The target is a cupredoxin domain-containing protein from Oceanisphaera, possibly just one domain of it.

Target sequence: MNRRWIKILALLMTLVPVMGQAAPVRARLDDNGLQRVKIVAGSYFFQPDHIIVKVGVPVVLEVDTEAGIIPHSLVIWSPRMGIDVNERLATTSIIRFTPRATGQVPFYCEEKLIFFRSHQDRGMTGVLQVVE

Starting nanobody, numbered sequentially along the chain: QVQLQESGGGLVQAGGSLRLSCAVSGITLTPLFMYWYRQAPGKQRELVAIIIGYENAKYADSAKGRFTISRDNTKNTVYLQMDNLKPEDTAVYYCNAFLLSSSYWGQGTQVTVSS

This is the structural model for those sequences.
């Protein structure tokens, strides 16, 4: 019996990391009526970078900074929404606020905002979305 | 598709004013980090101004006191008001938006300041 040579053209899919946007994270309401979200702060990111909370309910952010990282900050500022967070981050930081209006407010690390270079697509930023 | 389109450039005498506009389309989230950059011939692109959210503005030293970045919440448009223009402000001006982890650029608008 003659062997049939099957030529399999394997499509070589190079694994290029697709830096897709993570799904939004909705804060979890705890037994004390607080909205909780855990955030990891790395050198050039917050994770999650899109957070959804309800208006009028106190928010607690637990921000854990990766070991060995240069000091970072978290800024969330909206006078209209009653949010005024400007915190230097420790290894673990607990940040509390209660949003007074719906909408979007940026959050960011002050130290990583002004040093954007041309063609850099990374920043230490995120969006807090306040909904009903 | 997210698209940015600059307008309002042109030729102006030194000491004059121009207002640049950047219209943003194709978005599902408001871009809350908006930038103006400029690039003169033979030079590297440099930051001019940043607006964070709706009102928090920051400026490069070369722009402070002369340029104002602002936005119109109802039109998804960002502006750069440029006053007291100088010949060294001659450049192509680029609008840039940072939406979550992605960066988007306009094609630029030419500003020429004659002495």
């Amino acid at each position: 019996m003659n062997r049939r040579w099957i030529k399999i053209l394997a499509l070589l899919m190079t694994l290029v990391p697709v830096m897709g946007q993570a799904a939004p994270v909705r804060a979890r309401l705890d037994d004390n009526g607080l909205q909780r979200v855990k955030i990891v702060a790395g050198s050039y990111f917050f994770q999650p970078d899109h957070i959804i909370v309800k208006v009028g309910v106190p928010v607690v952010l637990e921000v854990d900074t990766e070991a060995g990282i240069i000091p970072h900050s978290l800024v969330i500022w909206s006078p209209r929404m009653g949010i005024d967070v400007n915190e230097r981050l420790a290894t673990t930081s607990i940040i509390r606020f209660t949003p007074r209006a719906t909408g979007q407010v940026p959050f960011y690390c002050e130290e990583k905002l002004i040093f954007f270079r041309s063609h850099q697509d990374r920043g230490m930023t995120g969006v807090l979305q306040v909904v009903e | 598709q997210v698209q940015l389109q600059e307008s309002g450039g042109g030729l102006v005498q030194a000491g004059g004013s121009l207002r640049l506009s950047c219209a943003v389309s194709g978005i599902t989230l408001t871009p809350l980090f908006m930038y103006w950059y400029r690039q003169a011939p033979g030079k590297q692109r440099e930051l001019v101004a940043i607006i964070i959210g709706y009102e928090n503005a920051k400026y490069a030293d070369s722009a402070k006191g002369r340029f104002t970045i602002s936005r119109d919440n109802t039109k998804n448009t960002v502006y750069l008001q440029m006053d007291n223009l100088k010949p060294e402000d001659t450049a192509v001006y680029y609008c840039n938006a940072f939406l979550l982890s992605s960066s988007y650029w306009g094609q630029g608008t030419q500003v020429t300041v004659s002495s």

Every structure and outcome here is a computed prediction, and none has been tested by experiment.

How does changing the binder's leucine 29 to threonine, isoleucine 52 to arginine and leucine 100 to arginine affect affinity? It probably lowers it sharply, so the starting design remains the running best. Leu29 originally rests against the target's His50, Ile52 against its Pro106, Tyr108 and Leu113, and Leu100 only grazes the surface. The variant has no reliable pose. A charge on the greasy patch under position 52 may be costly, but the three substitutions cannot be separated.

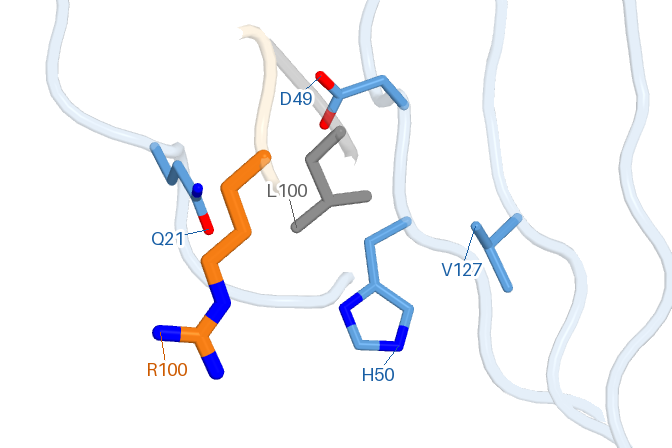
Leucine 100 to arginine, laid onto the earlier pose, with the old side chain gray, the new one orange and the target's Gln21, Asp49, His50 and Val127 blue. The close-ups each come from a single predicted structure, whose polar contacts are dashed; a bond that most other predictions lack is treated as absent in the text.

Does the phenylalanine 98 to arginine variant bind more tightly than the running best? Yes, it is predicted to, and it is carried forward. In the binder's CDR3 loop, Phe98 lies against the target's Arg122 and Gly123, whereas Arg98 reaches its Phe116. Arginine's long, flat-tipped side chain can lie well against an aromatic ring, which may explain the gain.

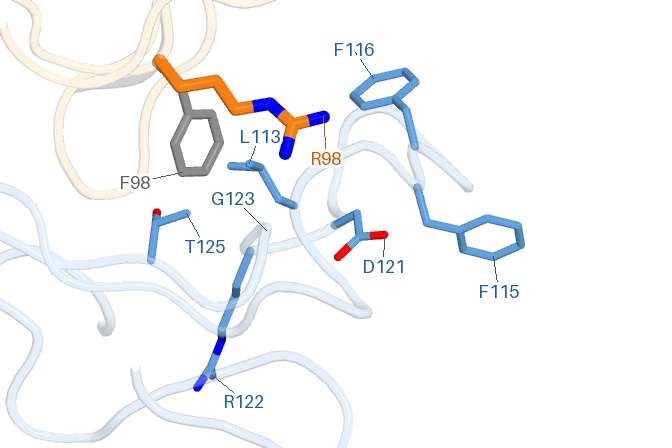
Phenylalanine 98 to arginine, with target residues including Phe116, Arg122 and Gly123.

Suppose we claim that changing leucine 32 to phenylalanine, tyrosine 35 to methionine and arginine 98 back to phenylalanine makes a better binder. Do you agree? The prediction does, and this becomes the running best. In CDR1, Phe32 gives up leucine's contacts with the target's Gln104 to Pro106 and Val127, while Met35 trades a hydrogen bond to the target's Leu113 backbone for contact with its Phe116. Phe98 meets the target's Phe116, Asp121 and Arg122. The binder also shifts, bringing its Pro31 onto the target's Gln104 and its Tyr37 into a hydrogen bond with the Phe116 backbone. The benefit may lie in this new seating, and no single substitution can take the credit.

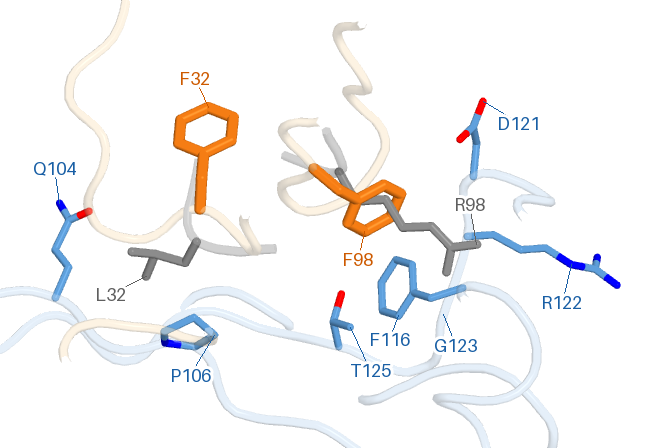
Arginine 98 to phenylalanine and leucine 32 to phenylalanine, with target residues including Gln104, Pro106, Phe116 and Arg122.

What do phenylalanine 98 to arginine and serine 103 to asparagine together do to affinity? They probably leave it unchanged, and neither is kept. Arg98 still touches the target's Phe116, exchanging its Asp121 and Arg122 for a hydrogen bond to the Gln120 backbone. Further along CDR3, Asn103 loses serine's hydrogen bond to the target's Asp121. Gains and losses may cancel.

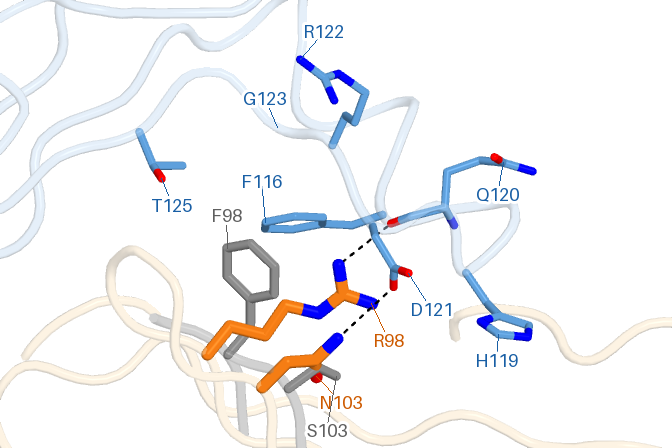
Phenylalanine 98 to arginine and serine 103 to asparagine, with target residues including Phe116, Gln120, Asp121 and Arg122.

Is binding tighter with tyrosine 54 to phenylalanine and lysine 58 to threonine, both in CDR2? No, it is predicted to be weaker, so both are dropped. Phe54 stays against the target's Arg80 but lacks the hydroxyl that hydrogen-bonded to it. Thr58, short and uncharged, loses lysine's salt bridge to the target's Glu110 and its contact with Leu113. Either lost polar interaction could matter.

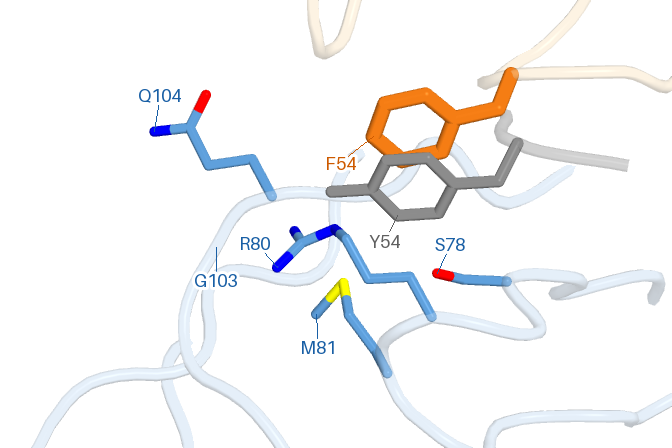
Tyrosine 54 to phenylalanine, with target residues including Ser78, Arg80 and Met81.

Would you agree that methionine 35 to tyrosine, isoleucine 52 to leucine and glycine 53 to arginine improve the binder? The prediction is for far worse binding, and the running best stands. Beforehand, Met35 touches the target's Phe116, Ile52 covers its Pro106, Tyr108 and Leu113, and Gly53 skims Pro106. Afterward, no dependable pose emerges. Crowding by the larger side chains is plausible, but there are no new contacts to confirm it.

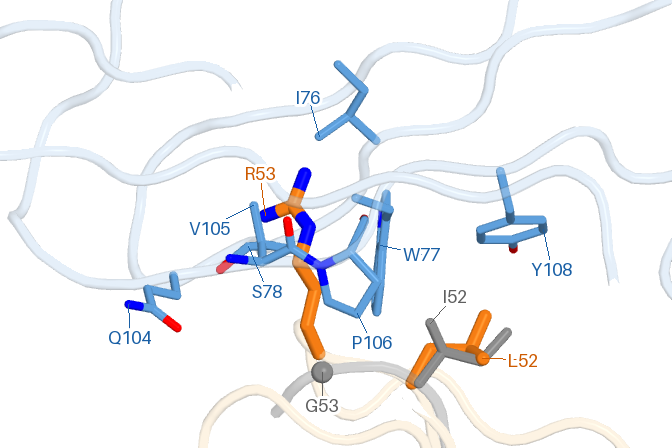
Isoleucine 52 to leucine and glycine 53 to arginine, laid onto the earlier pose, with target residues including Trp77, Pro106 and Tyr108.

How does affinity respond to glycine 53 to asparagine with serine 103 to asparagine? It probably rises, and this variant becomes the running best. Asn53 only brushes the target's Trp77, and Asn103 gives up the hydrogen bond to its Asp121 to graze Arg117, so their own contacts explain little. The pose moves, however. The binder's Met35 and Tyr37 switch from the target's Phe116 to its Arg117, and the binder's Phe33 leaves Phe116 and gains Leu113. This fit against the target's helical stretch may be the advantage, though neither substitution is tested alone.

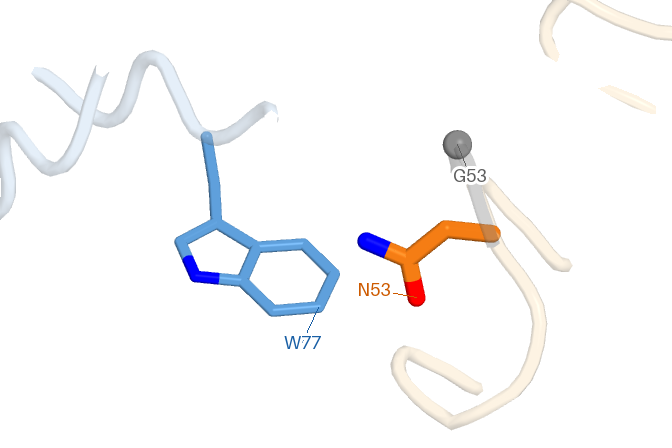
Glycine 53 to asparagine beside the target's Trp77, with the old binder laid onto the new pose.

Does tyrosine 59 to phenylalanine tighten binding? No, predicted binding is essentially unchanged, and Tyr59 stays. Either ring at this CDR2 position makes only glancing contact with the target's Ile114, so the hydroxyl seems dispensable.

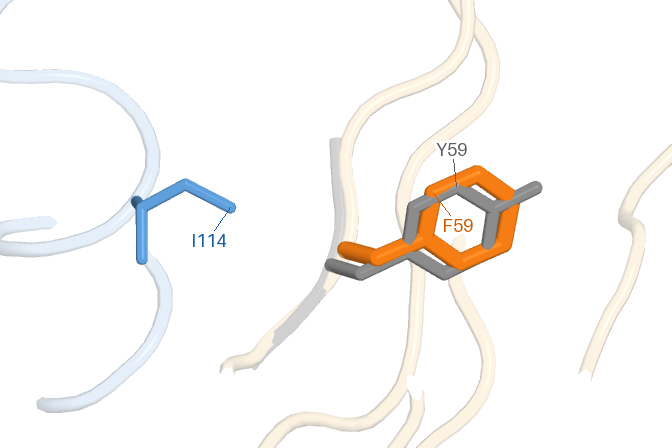
Tyrosine 59 to phenylalanine beside the target's Ile114.

Consider the claim that proline 31 to serine makes a better binder. Does it hold? No, the variant is expected to bind far worse and is discarded. Pro31 sits against Gln104 and Val105 on a target strand, and Ser31 replaces that packing with a hydrogen bond to the Gln104 backbone. The bond apparently cannot make up for proline's nonpolar ring, which may also stiffen CDR1.

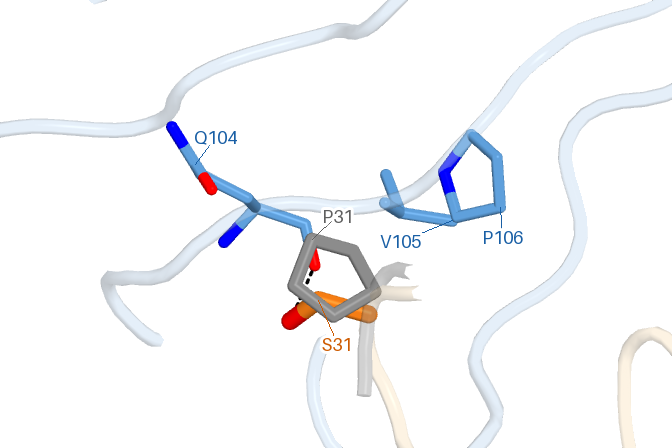
Proline 31 to serine, with the target's Gln104, Val105 and Pro106.

What happens to affinity with phenylalanine 33 to leucine, isoleucine 50 to leucine and leucine 99 to phenylalanine? It probably falls steeply, and none is kept. In the running best, Phe33 spans the target's Pro106, Tyr108, Leu113 and Thr125, Ile50 meets its Leu113, Ile114 and Arg117, and Leu99 touches its Val127. The variant cannot be placed with confidence. All three replacements are hydrophobic, which suggests that shape matters in at least one of these places.

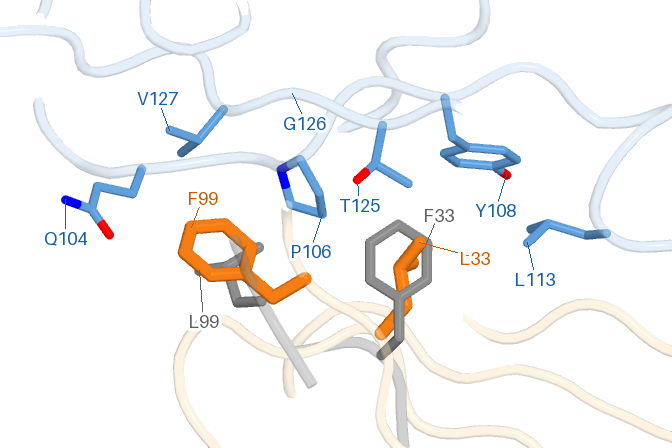
Phenylalanine 33 to leucine and leucine 99 to phenylalanine, with target residues including Pro106, Tyr108, Leu113 and Val127.

Does isoleucine 50 to valine bind more tightly than the running best? No, modelled binding is much weaker, so Ile50 remains. One carbon shorter, this CDR2 side chain no longer holds contact with the target's Leu113, Ile114 or Arg117. The binder's Met35, Tyr37 and Leu47 lose Arg117 too. Isoleucine seems to fill a space on which its neighbors' fit depends.

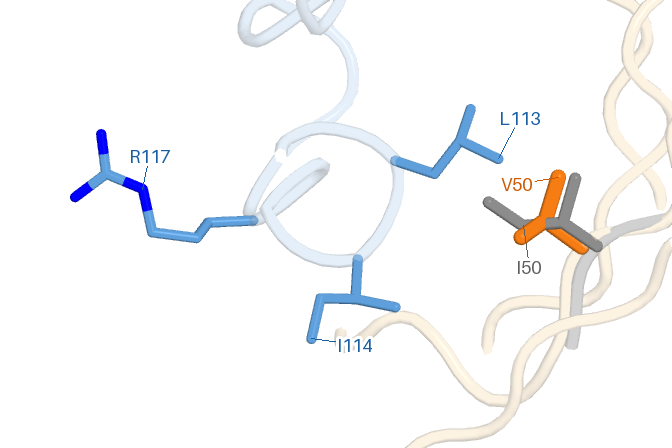
Isoleucine 50 to valine, with the target's Leu113, Ile114 and Arg117.

Take the claim that tyrosine 59 to glycine is an improvement. Agree or disagree? Disagree, since it is predicted to bind far worse and is set aside. Only a faint touch on the target's Ile114 goes directly, yet the pose shifts and the binder's Met35 and Tyr37 slip from the target's Arg117 back to its Phe116. Since phenylalanine is tolerated here, the ring may brace the binder's own structure in a way flexible glycine cannot.

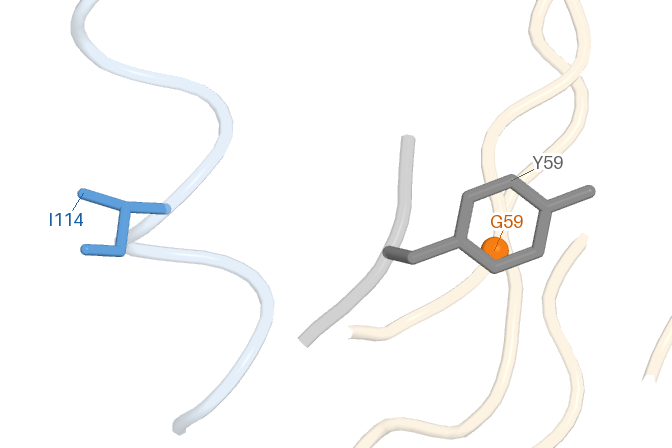
Tyrosine 59 to glycine beside the target's Ile114.

How does phenylalanine 33 to tyrosine change affinity? It probably lowers it, and Phe33 is retained. Tyr33 keeps the contacts with the target's Pro106, Tyr108, Leu113 and Thr125 and adds a hydrogen bond to its Phe107 backbone. The contacts alone do not explain the loss. Perhaps burying a hydroxyl in this largely nonpolar site costs more than the bond repays.

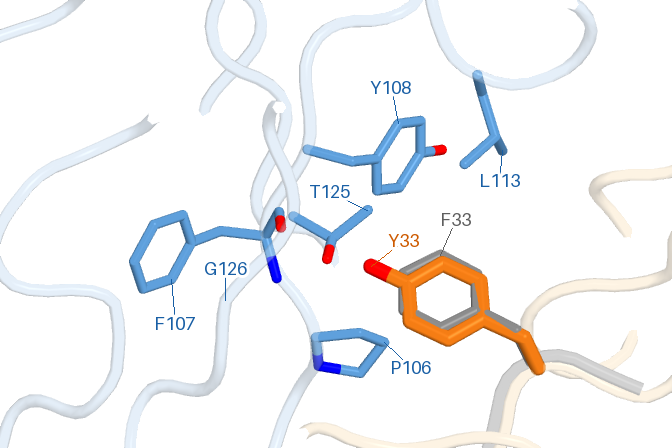
Phenylalanine 33 to tyrosine, with target residues including Pro106, Phe107, Tyr108 and Leu113.

Is the phenylalanine 98 to serine variant the tighter binder? No, its computed binding is far weaker, and it is not kept. Phe98 now lies against the target's Arg117, Arg122 and Thr125, while Ser98 holds no lasting contact. The binder's Met35 and Tyr37 also let go of Arg117. Given that arginine serves here in earlier poses, the position seems to need reach and packing surface, which serine lacks.

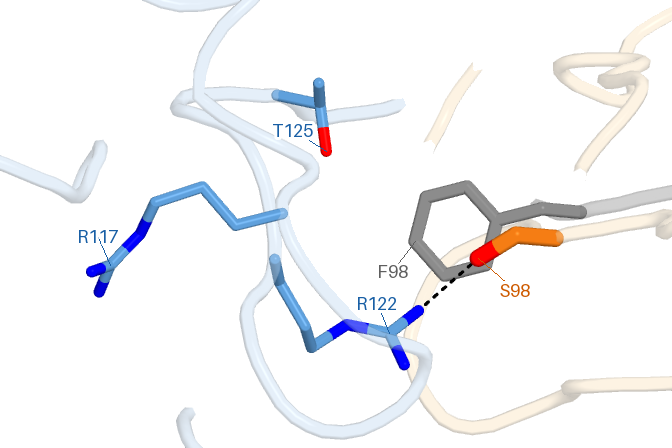
Phenylalanine 98 to serine, with the target's Arg117, Arg122 and Thr125.

Do you accept that lysine 58 to asparagine, tyrosine 59 to leucine and phenylalanine 98 to tryptophan make a better binder? The prediction is for a far worse one, so the running best is unchanged. Asn58 keeps the target's Ile114 but loses the salt bridge to Glu110, Leu59 still just skims Ile114, and Trp98 retains only the target's Arg122. The pose shifts, pulling the binder's Phe33 off the target's Tyr108 and Leu113. Lost charge, a missing ring or excess bulk could each contribute.

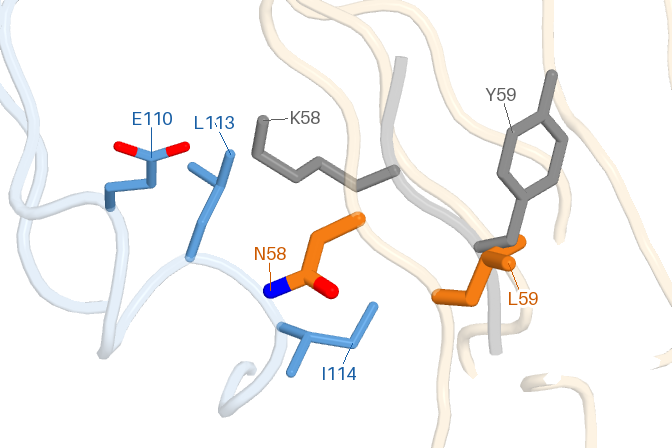
Lysine 58 to asparagine and tyrosine 59 to leucine, with the target's Glu110, Leu113 and Ile114.

Where does affinity go with phenylalanine 33 to isoleucine, asparagine 53 to serine and phenylalanine 98 to glutamate? Probably far down, and all three are dropped. Ile33 keeps only the target's Pro106, and Ser53 stays marginal beside its Trp77. Glu98 forms a salt bridge with the target's Arg117 and a hydrogen bond with Thr125, while the binder's Asn96 loses its own bond to Arg117. The new polar pairings may not repay the loss of two aromatic rings, though the blame cannot be divided.

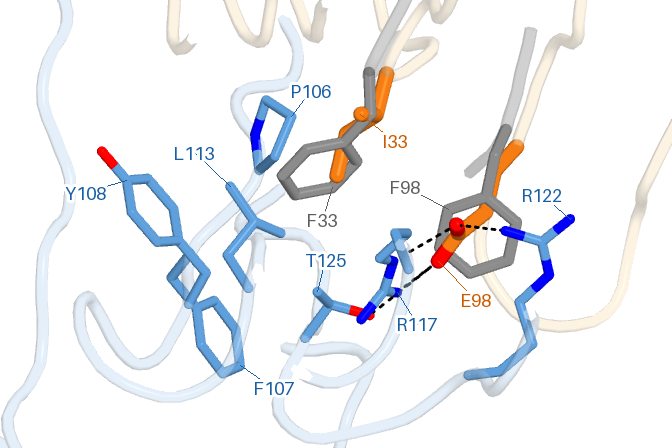
Phenylalanine 33 to isoleucine and phenylalanine 98 to glutamate, with target residues including Pro106, Tyr108, Arg117 and Thr125.

Does binding tighten with isoleucine 50 to glutamate, leucine 100 to isoleucine and serine 101 to glycine? No, it is predicted to be far weaker, and the running best holds. Before the change, Ile50 sits on the target's helical stretch, Leu100 against its Asp49, His50, Gly126 and Val127, and Ser101 just within reach of its Arg122. The variant has no trustworthy pose. A charge against the target's Leu113 and Ile114 is a reasonable suspect, though CDR3 changes too.

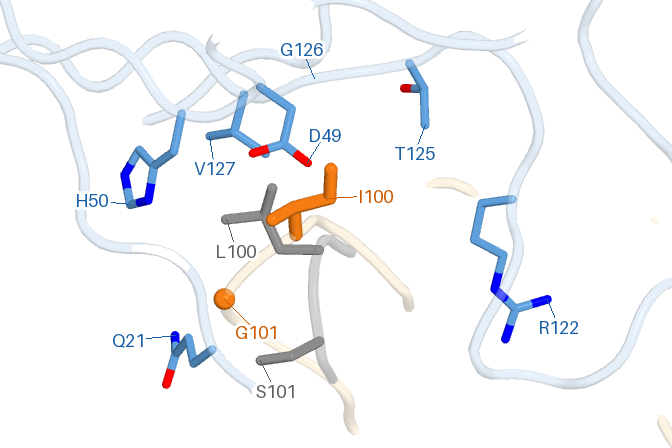
Leucine 100 to isoleucine and serine 101 to glycine, with target residues including Asp49, His50, Arg122 and Val127.

The best design overall comes from round seven and carries leucine 32 to phenylalanine, tyrosine 35 to methionine, glycine 53 to asparagine and serine 103 to asparagine. It is predicted to bind far better than the start, with a confidently modelled interface.

Its sequence is: QVQLQESGGGLVQAGGSLRLSCAVSGITLTPFFMMWYRQAPGKQRELVAIIINYENAKYADSAKGRFTISRDNTKNTVYLQMDNLKPEDTAVYYCNAFLLSSNYWGQGTQVTVSS

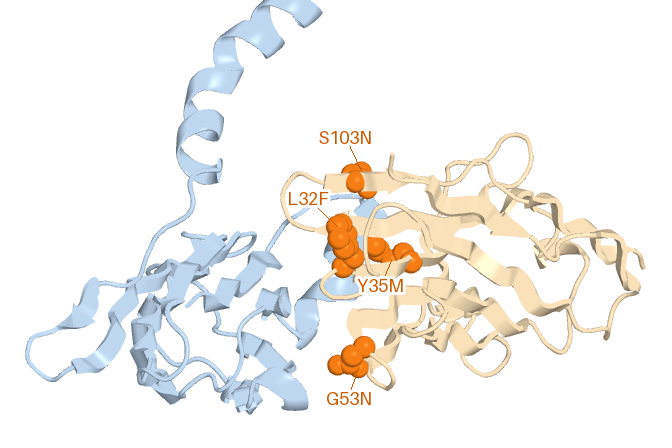
The whole final complex, with the target pale blue, the binder pale orange and side chains that differ from the start as orange spheres.

So what does this target want? The predictions favor closely fitted, mostly nonpolar side chains across its strands and the neighboring helical stretch. That means the binder's Pro31 on the target's Gln104 and Val105, a plain phenylalanine at 33 over Pro106, Tyr108, Leu113 and Thr125, and a full-length isoleucine at 50 against Leu113, Ile114 and Arg117. Binder position 98 appears to need a large side chain, with phenylalanine fitting between the target's Arg117 and Arg122, and position 59 does well with an aromatic ring despite scarcely touching the target.

Around this core, the favored pose has the binder's Met35, Tyr37, Leu47 and Asn96 gathered about the target's Arg117, and its Lys58 paired with the target's Glu110. The binder's Ile52 covers the target's Tyr108 and Leu113, and its Leu99 and Leu100 cover Val127. None of these is tested alone, so their individual worth is less certain.

The predictions disfavor shrinking binder positions 50, 59 or 98, and, more tentatively, putting charges on the greasy patches or removing the lysine at 58. They also warn against introducing polar groups at 31 or 33, where a new hydrogen bond comes with weaker predicted binding.